Client: Which surface of the target does this antibody Fv cover? The target is a bacterial endonuclease, or possibly one domain of it.

Target: MNKGYVYFLTNYRRTPIYIGVTNNIHSRVWKHKLGEGSLFTSKYKLTILIYAEEYDTISDAIAREKQLKNWHKQWKWNLVKQNNPTLEDWYDTLRGW

Starting binder: VH: EVQLVQSGAEVKKPGSSVKVSCKASGYTFTRSFIHWVRQAPGQGLEWIGEIIAYRGRTNYNQKFKDRATLTVDKSTSTAYMELSSLRSEDTAVYYCARQPLIITSKKTSDIWGQGTLVTVSS VL: DIQMTQSPSSVSASVGDRVTITCKASQGDQYYLAWYQQKPGKSPKLLIYAAGILQSGVPSRFSDSGSGTDFTLTISSLQPEDFATYFCQQRYNGTVTFGGGTKVEIK

The predicted pose of the binder on its target:
């Protein structure tokens, strides 16, 4: 079965968090980088991949995304910084995904 | 499957250095951090630092930043921790641990090496 | 300095008992801590990560609660395989800090 991914994007300044869900994380993040993601992410240039989680199914990823949307903004940043304290763009690590 | 295999135990004199290796297998080495954590006999866990495998960028516990050096060799999927100016209080088991970039709910999301005992004595 | 104060340092309990371990962080505004189990002679094993997510294969008798700087790990019905030392862990301002550990002994 296709895996599901919850991913977080931010802008150049690392000020907002956008939470997305997909079954093809490499191609989906590439679309965001081309400005072809969503109207919101295109408008605010949310192209930097700072966090991701993998689930066995897209349904599990969707459930997690809904959970995370209820979090305080600071808790989302703290979650990201557990894995990515320097807030680096990890897109290139997805090659072959 | 996914493994971190560390180099063998070492006995060192005060003032010397030690370099512990941590060879990774069964996963894409460049998609993770490698953390280094030590545990003195009968004591708790103490974080030394971390290195992101694909760029070699390090982040150190302030306590160790002047004595510890973390490196990776991507061609051999091996991480290294070097600790210089050894003292008796550096006697501990040294662990490497993988933290994947993409967190999974599967059994492989948290992998630790077997530990390397470093004994510092006169 | 960032410190994690973990209590109790040890506890002796019987199979079936409820065991509660606490951690206080000197700094942080966390929704969660990570919790690890370490059996004698073995490497630590992650139990709970990232907003209370139990790792695969971790029994449902393990749970956590708390926020800010005060957190608990609860084992609702202690089993013989739960004999181990337990550690909490947080990251704050880039630094990873562990609690001092709680040794759980089965009577």
């Amino acid at each position: 079965m296709n895996k599901g991914y919850v991913y977080f994007l931010t802008n150049y300044r690392r000020t907002p968090i956008y939470i997305g869900v997909t079954n093809n994380i490499h191609s989906r993040v590439w679309k965001h980088k081309l400005g072809e993601g969503s109207l919101f992410t295109s408008k605010y240039k949310l192209t930097i991949l700072i966090y991701a989680e993998e689930y066995d199914t897209i349904s599990d990823a969707i459930a997690r995304e809904k959970q995370l949307k209820n979090w305080h903004k600071q808790w989302k940043w703290n979650l990201v910084k557990q894995n990515n304290p320097t807030l680096e763009d990890w897109y290139d690590t997805l090659r072959g995904w | 499957e996914v493994q971190l295999v560390q180099s063998g135990a070492e006995v060192k004199k005060p003032g010397s250095s030690v370099k512990v290796s941590c060879k990774a297998s069964g996963y894409t080495f460049t998609r993770s951090f490698i953390h280094w954590v030590r545990q003195a006999p009968g004591q708790g866990l103490e974080w030394i630092g971390e290195i992101i495998a694909y760029r070699g960028r390090t982040n150190y516990n302030q306590k160790f930043k002047d004595r510890a050096t973390l490196t990776v060799d991507k061609s051999t999927s091996t991480a290294y921790m070097e600790l210089s100016s050894l003292r008796s209080e550096d006697t501990a088991v040294y662990y490497c641990a993988r933290q994947p970039l993409i967190i999974t709910s599967k059994k492989t999301s948290d992998i630790w090496g077997q530990g390397t005992l470093v004994t510092v004595s006169s | 300095d960032i410190q994690m104060t973990q209590s109790p340092s040890s506890v002796s309990a019987s199979v079936g008992d409820r065991v509660t371990i606490t951690c206080k962080a000197s700094q942080g505004d966390q929704y969660y801590l990570a919790w690890y189990q370490q059996k004698p002679g073995k490497s630590p094993k992650l139990l709970i990560y990232a907003a209370g997510i139990l790792q695969s294969g971790v029994p449902s008798r393990f749970s956590d609660s708390g926020s800010g700087t005060d957190f608990t790990l609860t084992i609702s019905s202690l089993q013989p395989e739960d004999f181990a030392t337990y550690f909490c862990q947080q990251r704050y301002n880039g630094t990873v800090t562990f609690g001092g550990g709680t040794k759980v002994e089965i009577k």

Consultant: It covers an exposed strand, neighboring helices and the loops toward the C-terminus. All structures and effects on binding here are computed, not measured, and may be mistaken. Numbering runs sequentially along each chain.

Client: Would I to Q at heavy position 102 compromise the binder's hold?

Consultant: Yes, severely, by prediction. Heavy I102 rests against target A52, E53, E54 and W97, and the mutant has no reliable pose. A polar amide probably suits this partly greasy patch poorly.

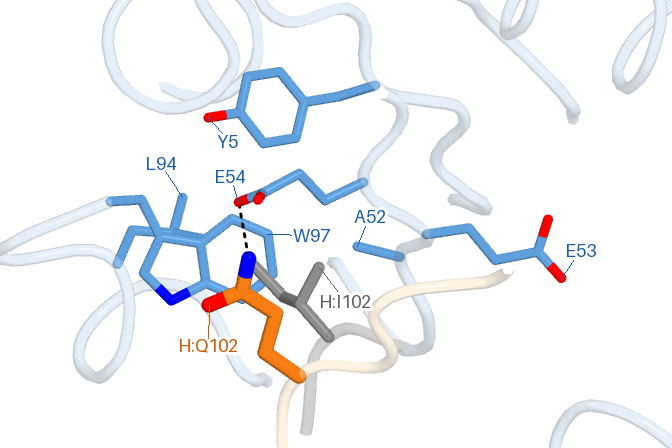
Heavy I to Q at position 102 near target A52 and W97, with the old side chain gray, the new orange and target residues blue. In every panel, a dashed line is a polar contact in that particular model; the text follows the consensus of the predictions, so the two can differ.

Client: Will I to L at heavy position 52, with R to K at light position 91, strengthen engagement?

Consultant: No, predicted binding is about the same, so the baseline stays. Either residue at heavy 52 only grazes the target. Light R91 hydrogen-bonds to the backbone of target K81 and Q82 and touches P85. Lysine keeps the positive charge and the Q82 bond, and bonds to target N83, perhaps offsetting the lost contacts.

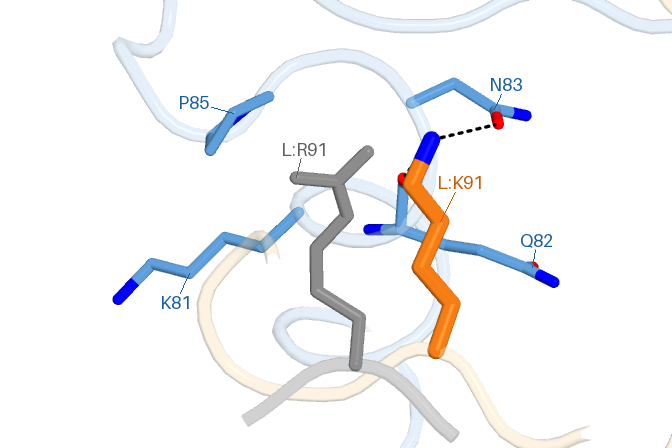
Light R to K at position 91, with target K81, Q82 and N83.

Client: Had the edit been I to L at heavy position 102, would the hold be firmer?

Consultant: No, it is predicted to be less firm, with no dependable pose. Leucine is just as greasy, so isoleucine's shape seems to matter between the target's strand and W97.

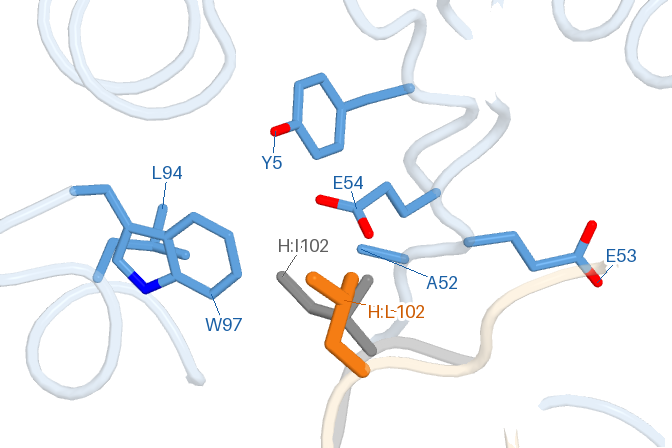
Heavy I to L at position 102, with target A52, E53 and W97.

Client: Would I to D at heavy position 103, plus T to S at heavy position 104, weaken the hold?

Consultant: Yes, a large loss is predicted, and the pose is uncertain. In the baseline, heavy I103 pairs with the backbone of target A52 and E54 and leans on Y51 and N83, while heavy T104 meets E54. Burying a charge may be costly, though this mutant cannot separate the edits.

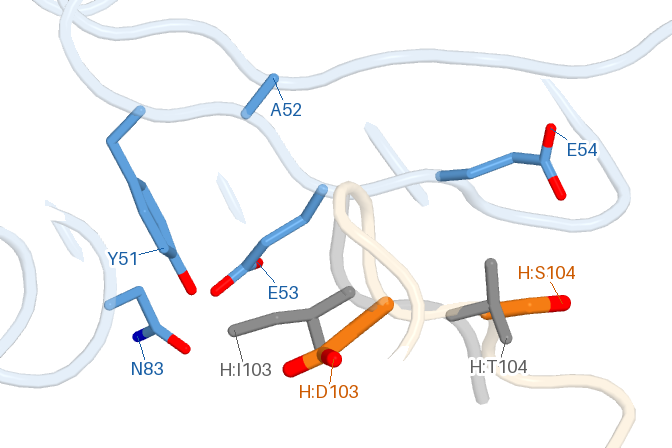
Heavy I to D at position 103 and T to S at position 104, with target Y51 and E54.

Client: Will I to Y at heavy position 52 let the binder engage more strongly?

Consultant: Yes, more strongly in the prediction, and this becomes the baseline. Isoleucine only brushes target E88 and W90, whereas tyrosine lies against E88. Its longer reach plausibly helps, although some packing on target N83 disappears.

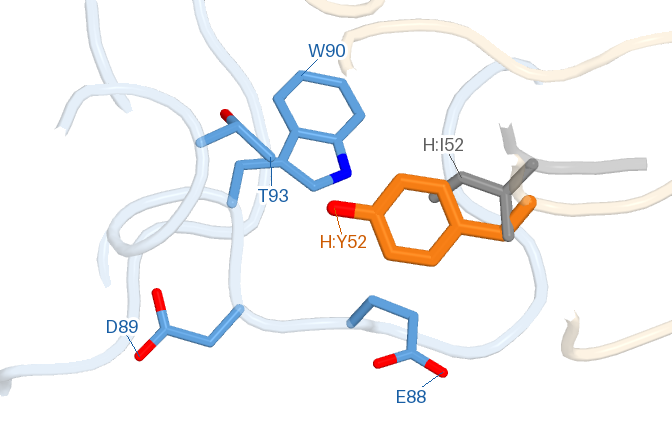
Heavy I to Y at position 52, with target E88 and W90.

Client: Would R to Q at light position 91 loosen the grip?

Consultant: Yes, the predicted grip is far weaker, and no trustworthy pose emerges. Glutamine is shorter and neutral, so it probably cannot replace arginine against the backbone of target K81 and Q82.

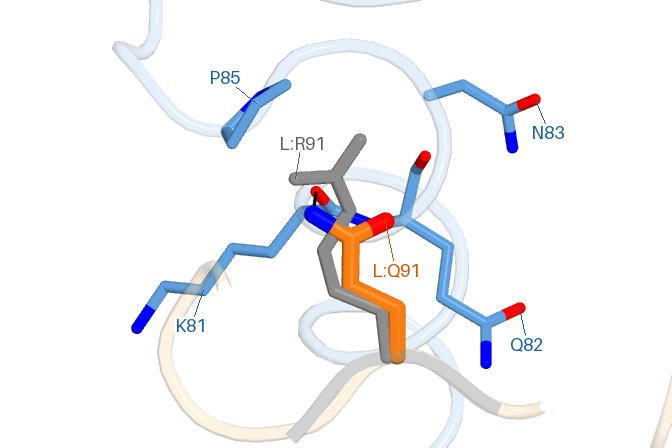
Light R to Q at position 91, with target K81, Q82 and P85.

Client: With L to Y at heavy position 101 and Q to K at light position 90, would it hold more firmly?

Consultant: No, far less firmly, by prediction. Heavy L101 nestles against target W90 and T93, while light Q90 hardly reaches target Q82. Extra bulk or the new charge could be responsible, but the mutant's pose is too uncertain to tell.

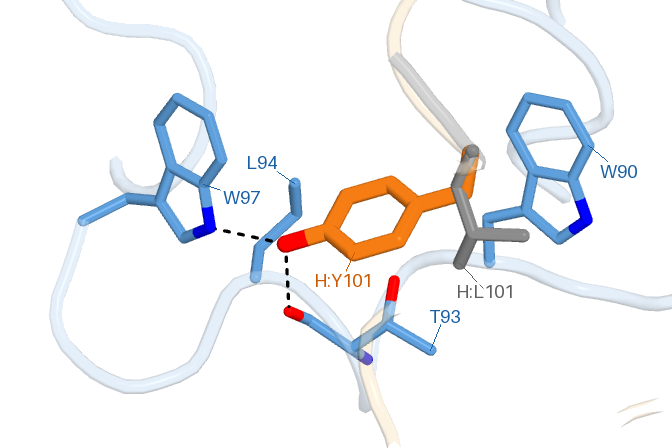
Heavy L to Y at position 101, with target W90 and T93.

Client: Would I to Q at heavy position 103, with Y to P at light position 31, compromise the hold?

Consultant: Unlikely; it is predicted to tighten, and both edits join the baseline. Heavy Q103 keeps the backbone pairing with target E54 but loses A52 and Y51. Light P31 sits against target W71 and W75, as tyrosine does. These contacts don't explain the gain.

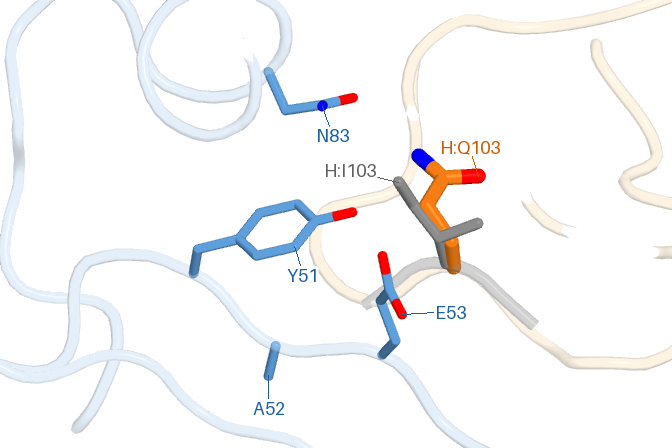
Heavy I to Q at position 103, with target Y51, A52 and N83.

Client: Will R to K at heavy position 57 strengthen engagement?

Consultant: No, modelled binding is about as strong, and arginine stays. Lysine still touches target T86 but drops the salt bridge to E88, suggesting that this bridge adds little.

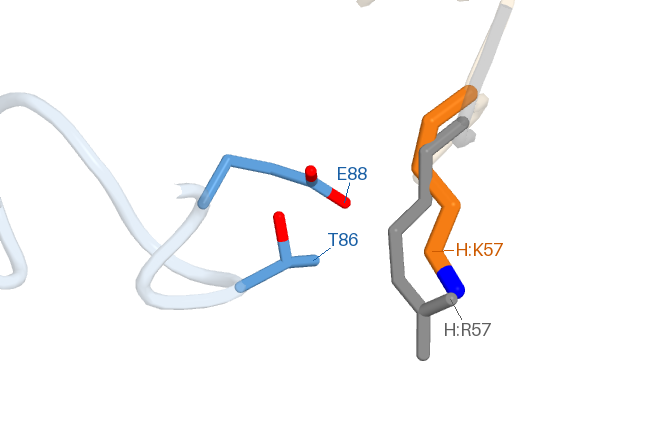
Heavy R to K at position 57, with target T86 and E88.

Client: Had T to S at heavy position 104 come alone, would the hold be firmer?

Consultant: Yes, it is predicted to be firmer, and serine is carried forward. Both residues only skim target E54 here, so the contacts leave the benefit of shedding a methyl group unexplained.

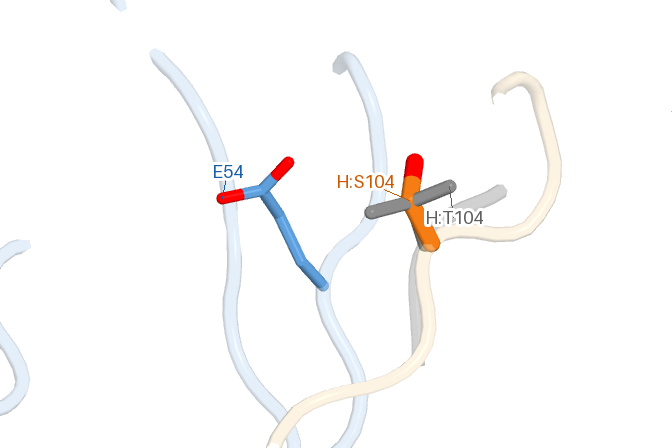
Heavy T to S at position 104, with target E54.

Client: Would L to I at heavy position 101 weaken the hold?

Consultant: Unlikely; the predicted hold stays about the same, and the baseline keeps leucine. Isoleucine loses target T93 but still meets W90, which may be the more useful contact.

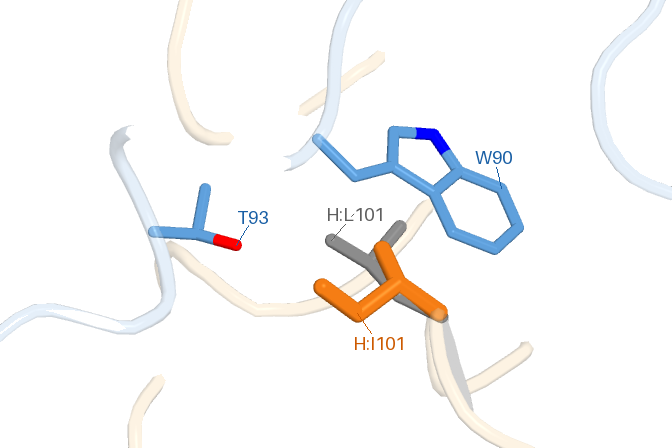
Heavy L to I at position 101, with target W90 and T93.

Client: Will A to D at light position 51, plus R to M at light position 91, make engagement stronger?

Consultant: No, it is computed to be far weaker. Light A51 grazes target R64 and W71, and aspartate gains a bond to R64 through its own backbone. Light M91 still touches target Q82 and P85 but loses arginine's hydrogen bonds and charge, a plausible cause that this pair doesn't isolate.

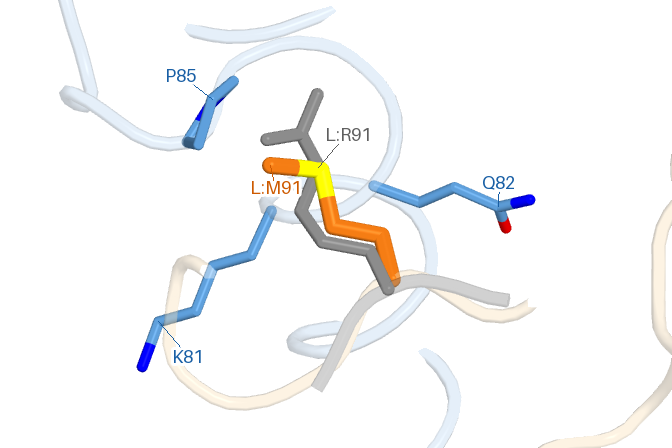
Light R to M at position 91, with target K81, Q82 and P85.

Client: Had it been R to H at light position 91, would the binder hold more firmly?

Consultant: No, much less firmly in the prediction. Histidine keeps a bond to the backbone of target Q82 but loses K81 and P85. Being short and mostly neutral, it seems to lack what arginine and lysine share.

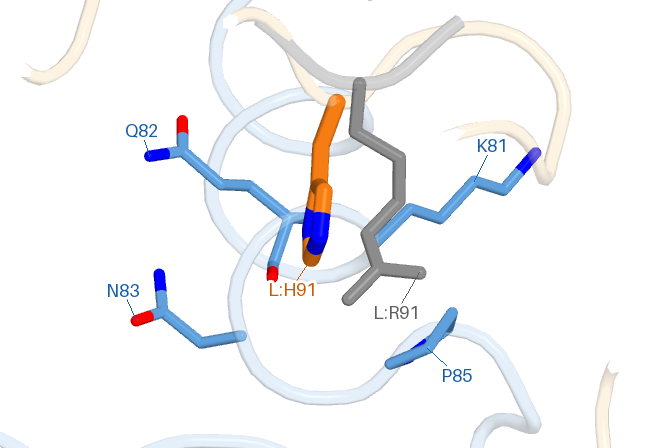
Light R to H at position 91, with target K81, Q82 and P85.

Client: Would F to Y at heavy position 33, with K to S at heavy position 106, compromise the hold?

Consultant: Unlikely; a tighter hold is expected, and both enter the baseline. Heavy F33 lies against target N84, P85 and W90; tyrosine stays against W90 and hydrogen-bonds to it and N84. Heavy S106 replaces packing on target D56 with a hydrogen bond, and the backbone of light A50 gains one to target R64. Either edit could supply the benefit.

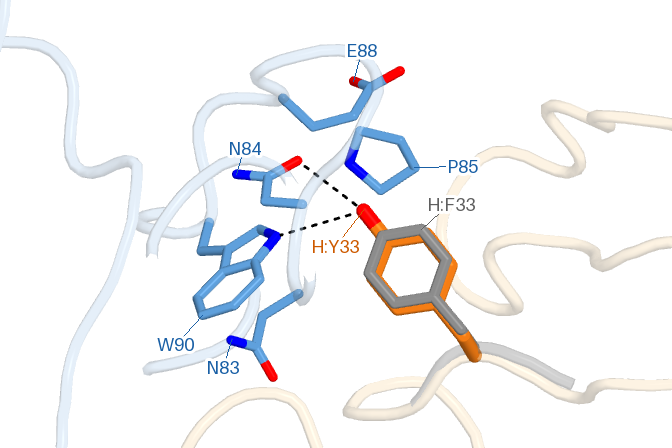
Heavy F to Y at position 33, with target N84, P85 and W90.

Client: Will R to T at light position 91 let it engage more strongly?

Consultant: No, predicted engagement falls sharply. Threonine touches only target Q82, without arginine's hydrogen bonds. The pose shifts, and despite new contacts elsewhere, heavy Y33 loses target N84 and W90. Light R91 may therefore help position the heavy chain too.

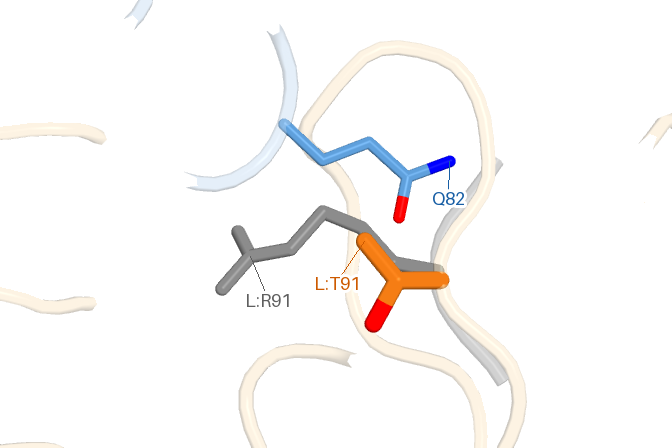
Light R to T at position 91 near target Q82, with the old binder laid onto the new pose.

Client: Given Y to K at heavy position 33 and E to V at heavy position 50, would the hold be firmer?

Consultant: No, it is modelled as far looser. Heavy K33 bonds to the backbone of target N83 in place of N84 and W90, and heavy V50 gives up glutamate's contact with target P85. Heavy Y52 also leaves target E88, so several losses may add up.

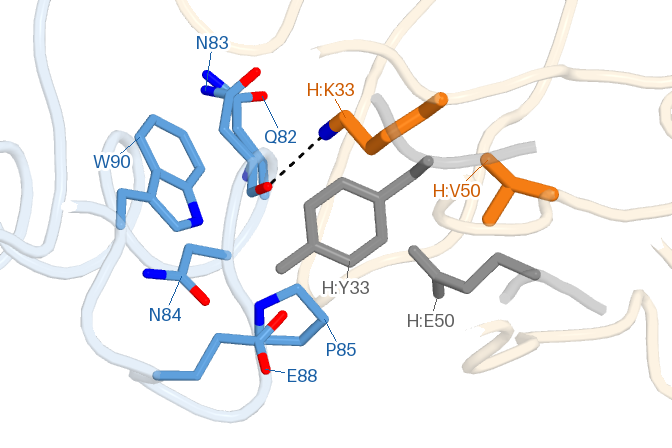
Heavy Y to K at position 33 and E to V at position 50, with target N84, P85 and W90.

Client: Would I to W at heavy position 102, plus R to Y at light position 91, undermine the hold?

Consultant: Yes, greatly, by prediction. Heavy W102 reaches additional target residues, including Y5, I25 and L94, but light Y91 loses the backbone bonds to target K81 and Q82. The pose moves and heavy Y33 loses its hydrogen bonds. Broader packing apparently doesn't compensate.

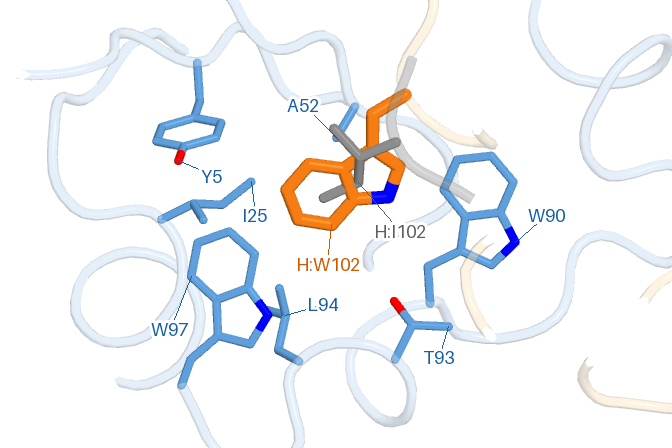
Heavy I to W at position 102, with target Y5, I25, L94 and W97.

Client: Will Y to W at heavy position 33, with Y to R at heavy position 54, strengthen engagement?

Consultant: No, it is predicted to be far weaker. Heavy R54 trades packing on target D92 and T93 for a salt bridge to D92. Heavy W33 rests on target P85 and T86, without tyrosine's bonds to N84 and W90. The new bridge seems too little to offset those losses.

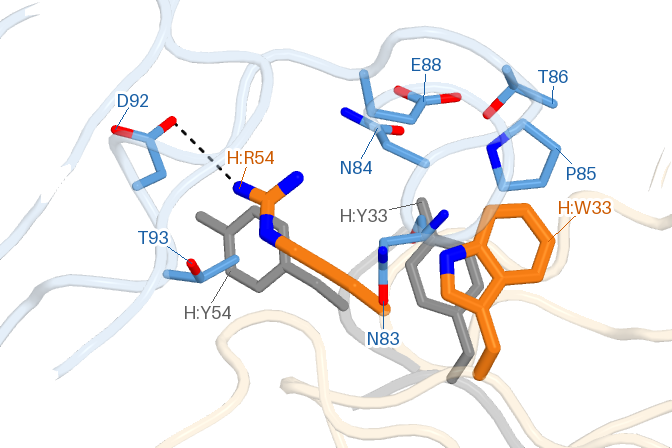
Heavy Y to W at position 33 and Y to R at position 54, with target P85, T86 and D92.

Client: Which design ranks best overall?

Consultant: The current baseline, predicted to bind far better than the start. It carries heavy Y33, Y52, Q103, S104 and S106, with light P31.

Final binder: VH: EVQLVQSGAEVKKPGSSVKVSCKASGYTFTRSYIHWVRQAPGQGLEWIGEIYAYRGRTNYNQKFKDRATLTVDKSTSTAYMELSSLRSEDTAVYYCARQPLIQSSSKTSDIWGQGTLVTVSS VL: DIQMTQSPSSVSASVGDRVTITCKASQGDQPYLAWYQQKPGKSPKLLIYAAGILQSGVPSRFSDSGSGTDFTLTISSLQPEDFATYFCQQRYNGTVTFGGGTKVEIK

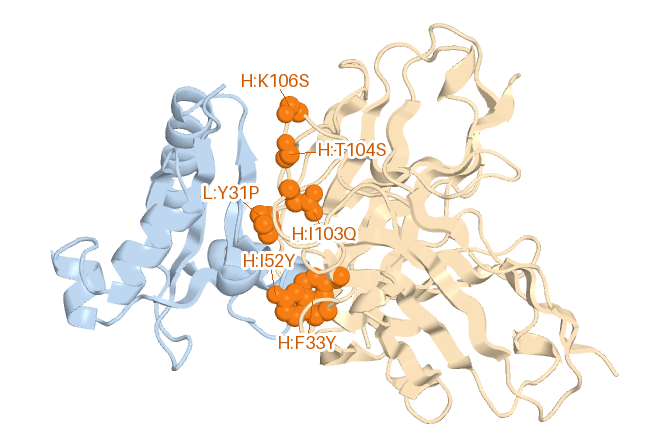
The whole final complex, target pale blue and binder pale orange, with side chains that differ from the start as orange spheres.

Client: So what does this target want from a binder?

Consultant: The predictions favor a long, positive side chain at light 91, facing the backbone of target K81 and Q82. They favor isoleucine at heavy 102 against target W97, leucine or isoleucine at heavy 101 against target W90, and tyrosine at heavy 52 against target E88. Tyrosine at heavy 33 also looks suitable, bonding to target N84 and W90, though it is only tested in paired edits.

Along the target's strand, the favored design pairs its backbone with E54 and places small polar serines at heavy 104 and 106, while light P31 covers target W71 and W75. The predictions argue against neutral residues at light 91 and against glutamine or leucine at heavy 102. More tentatively, from paired edits, they disfavor tyrosine at heavy 101, aspartate at heavy 103, and lysine or tryptophan at heavy 33.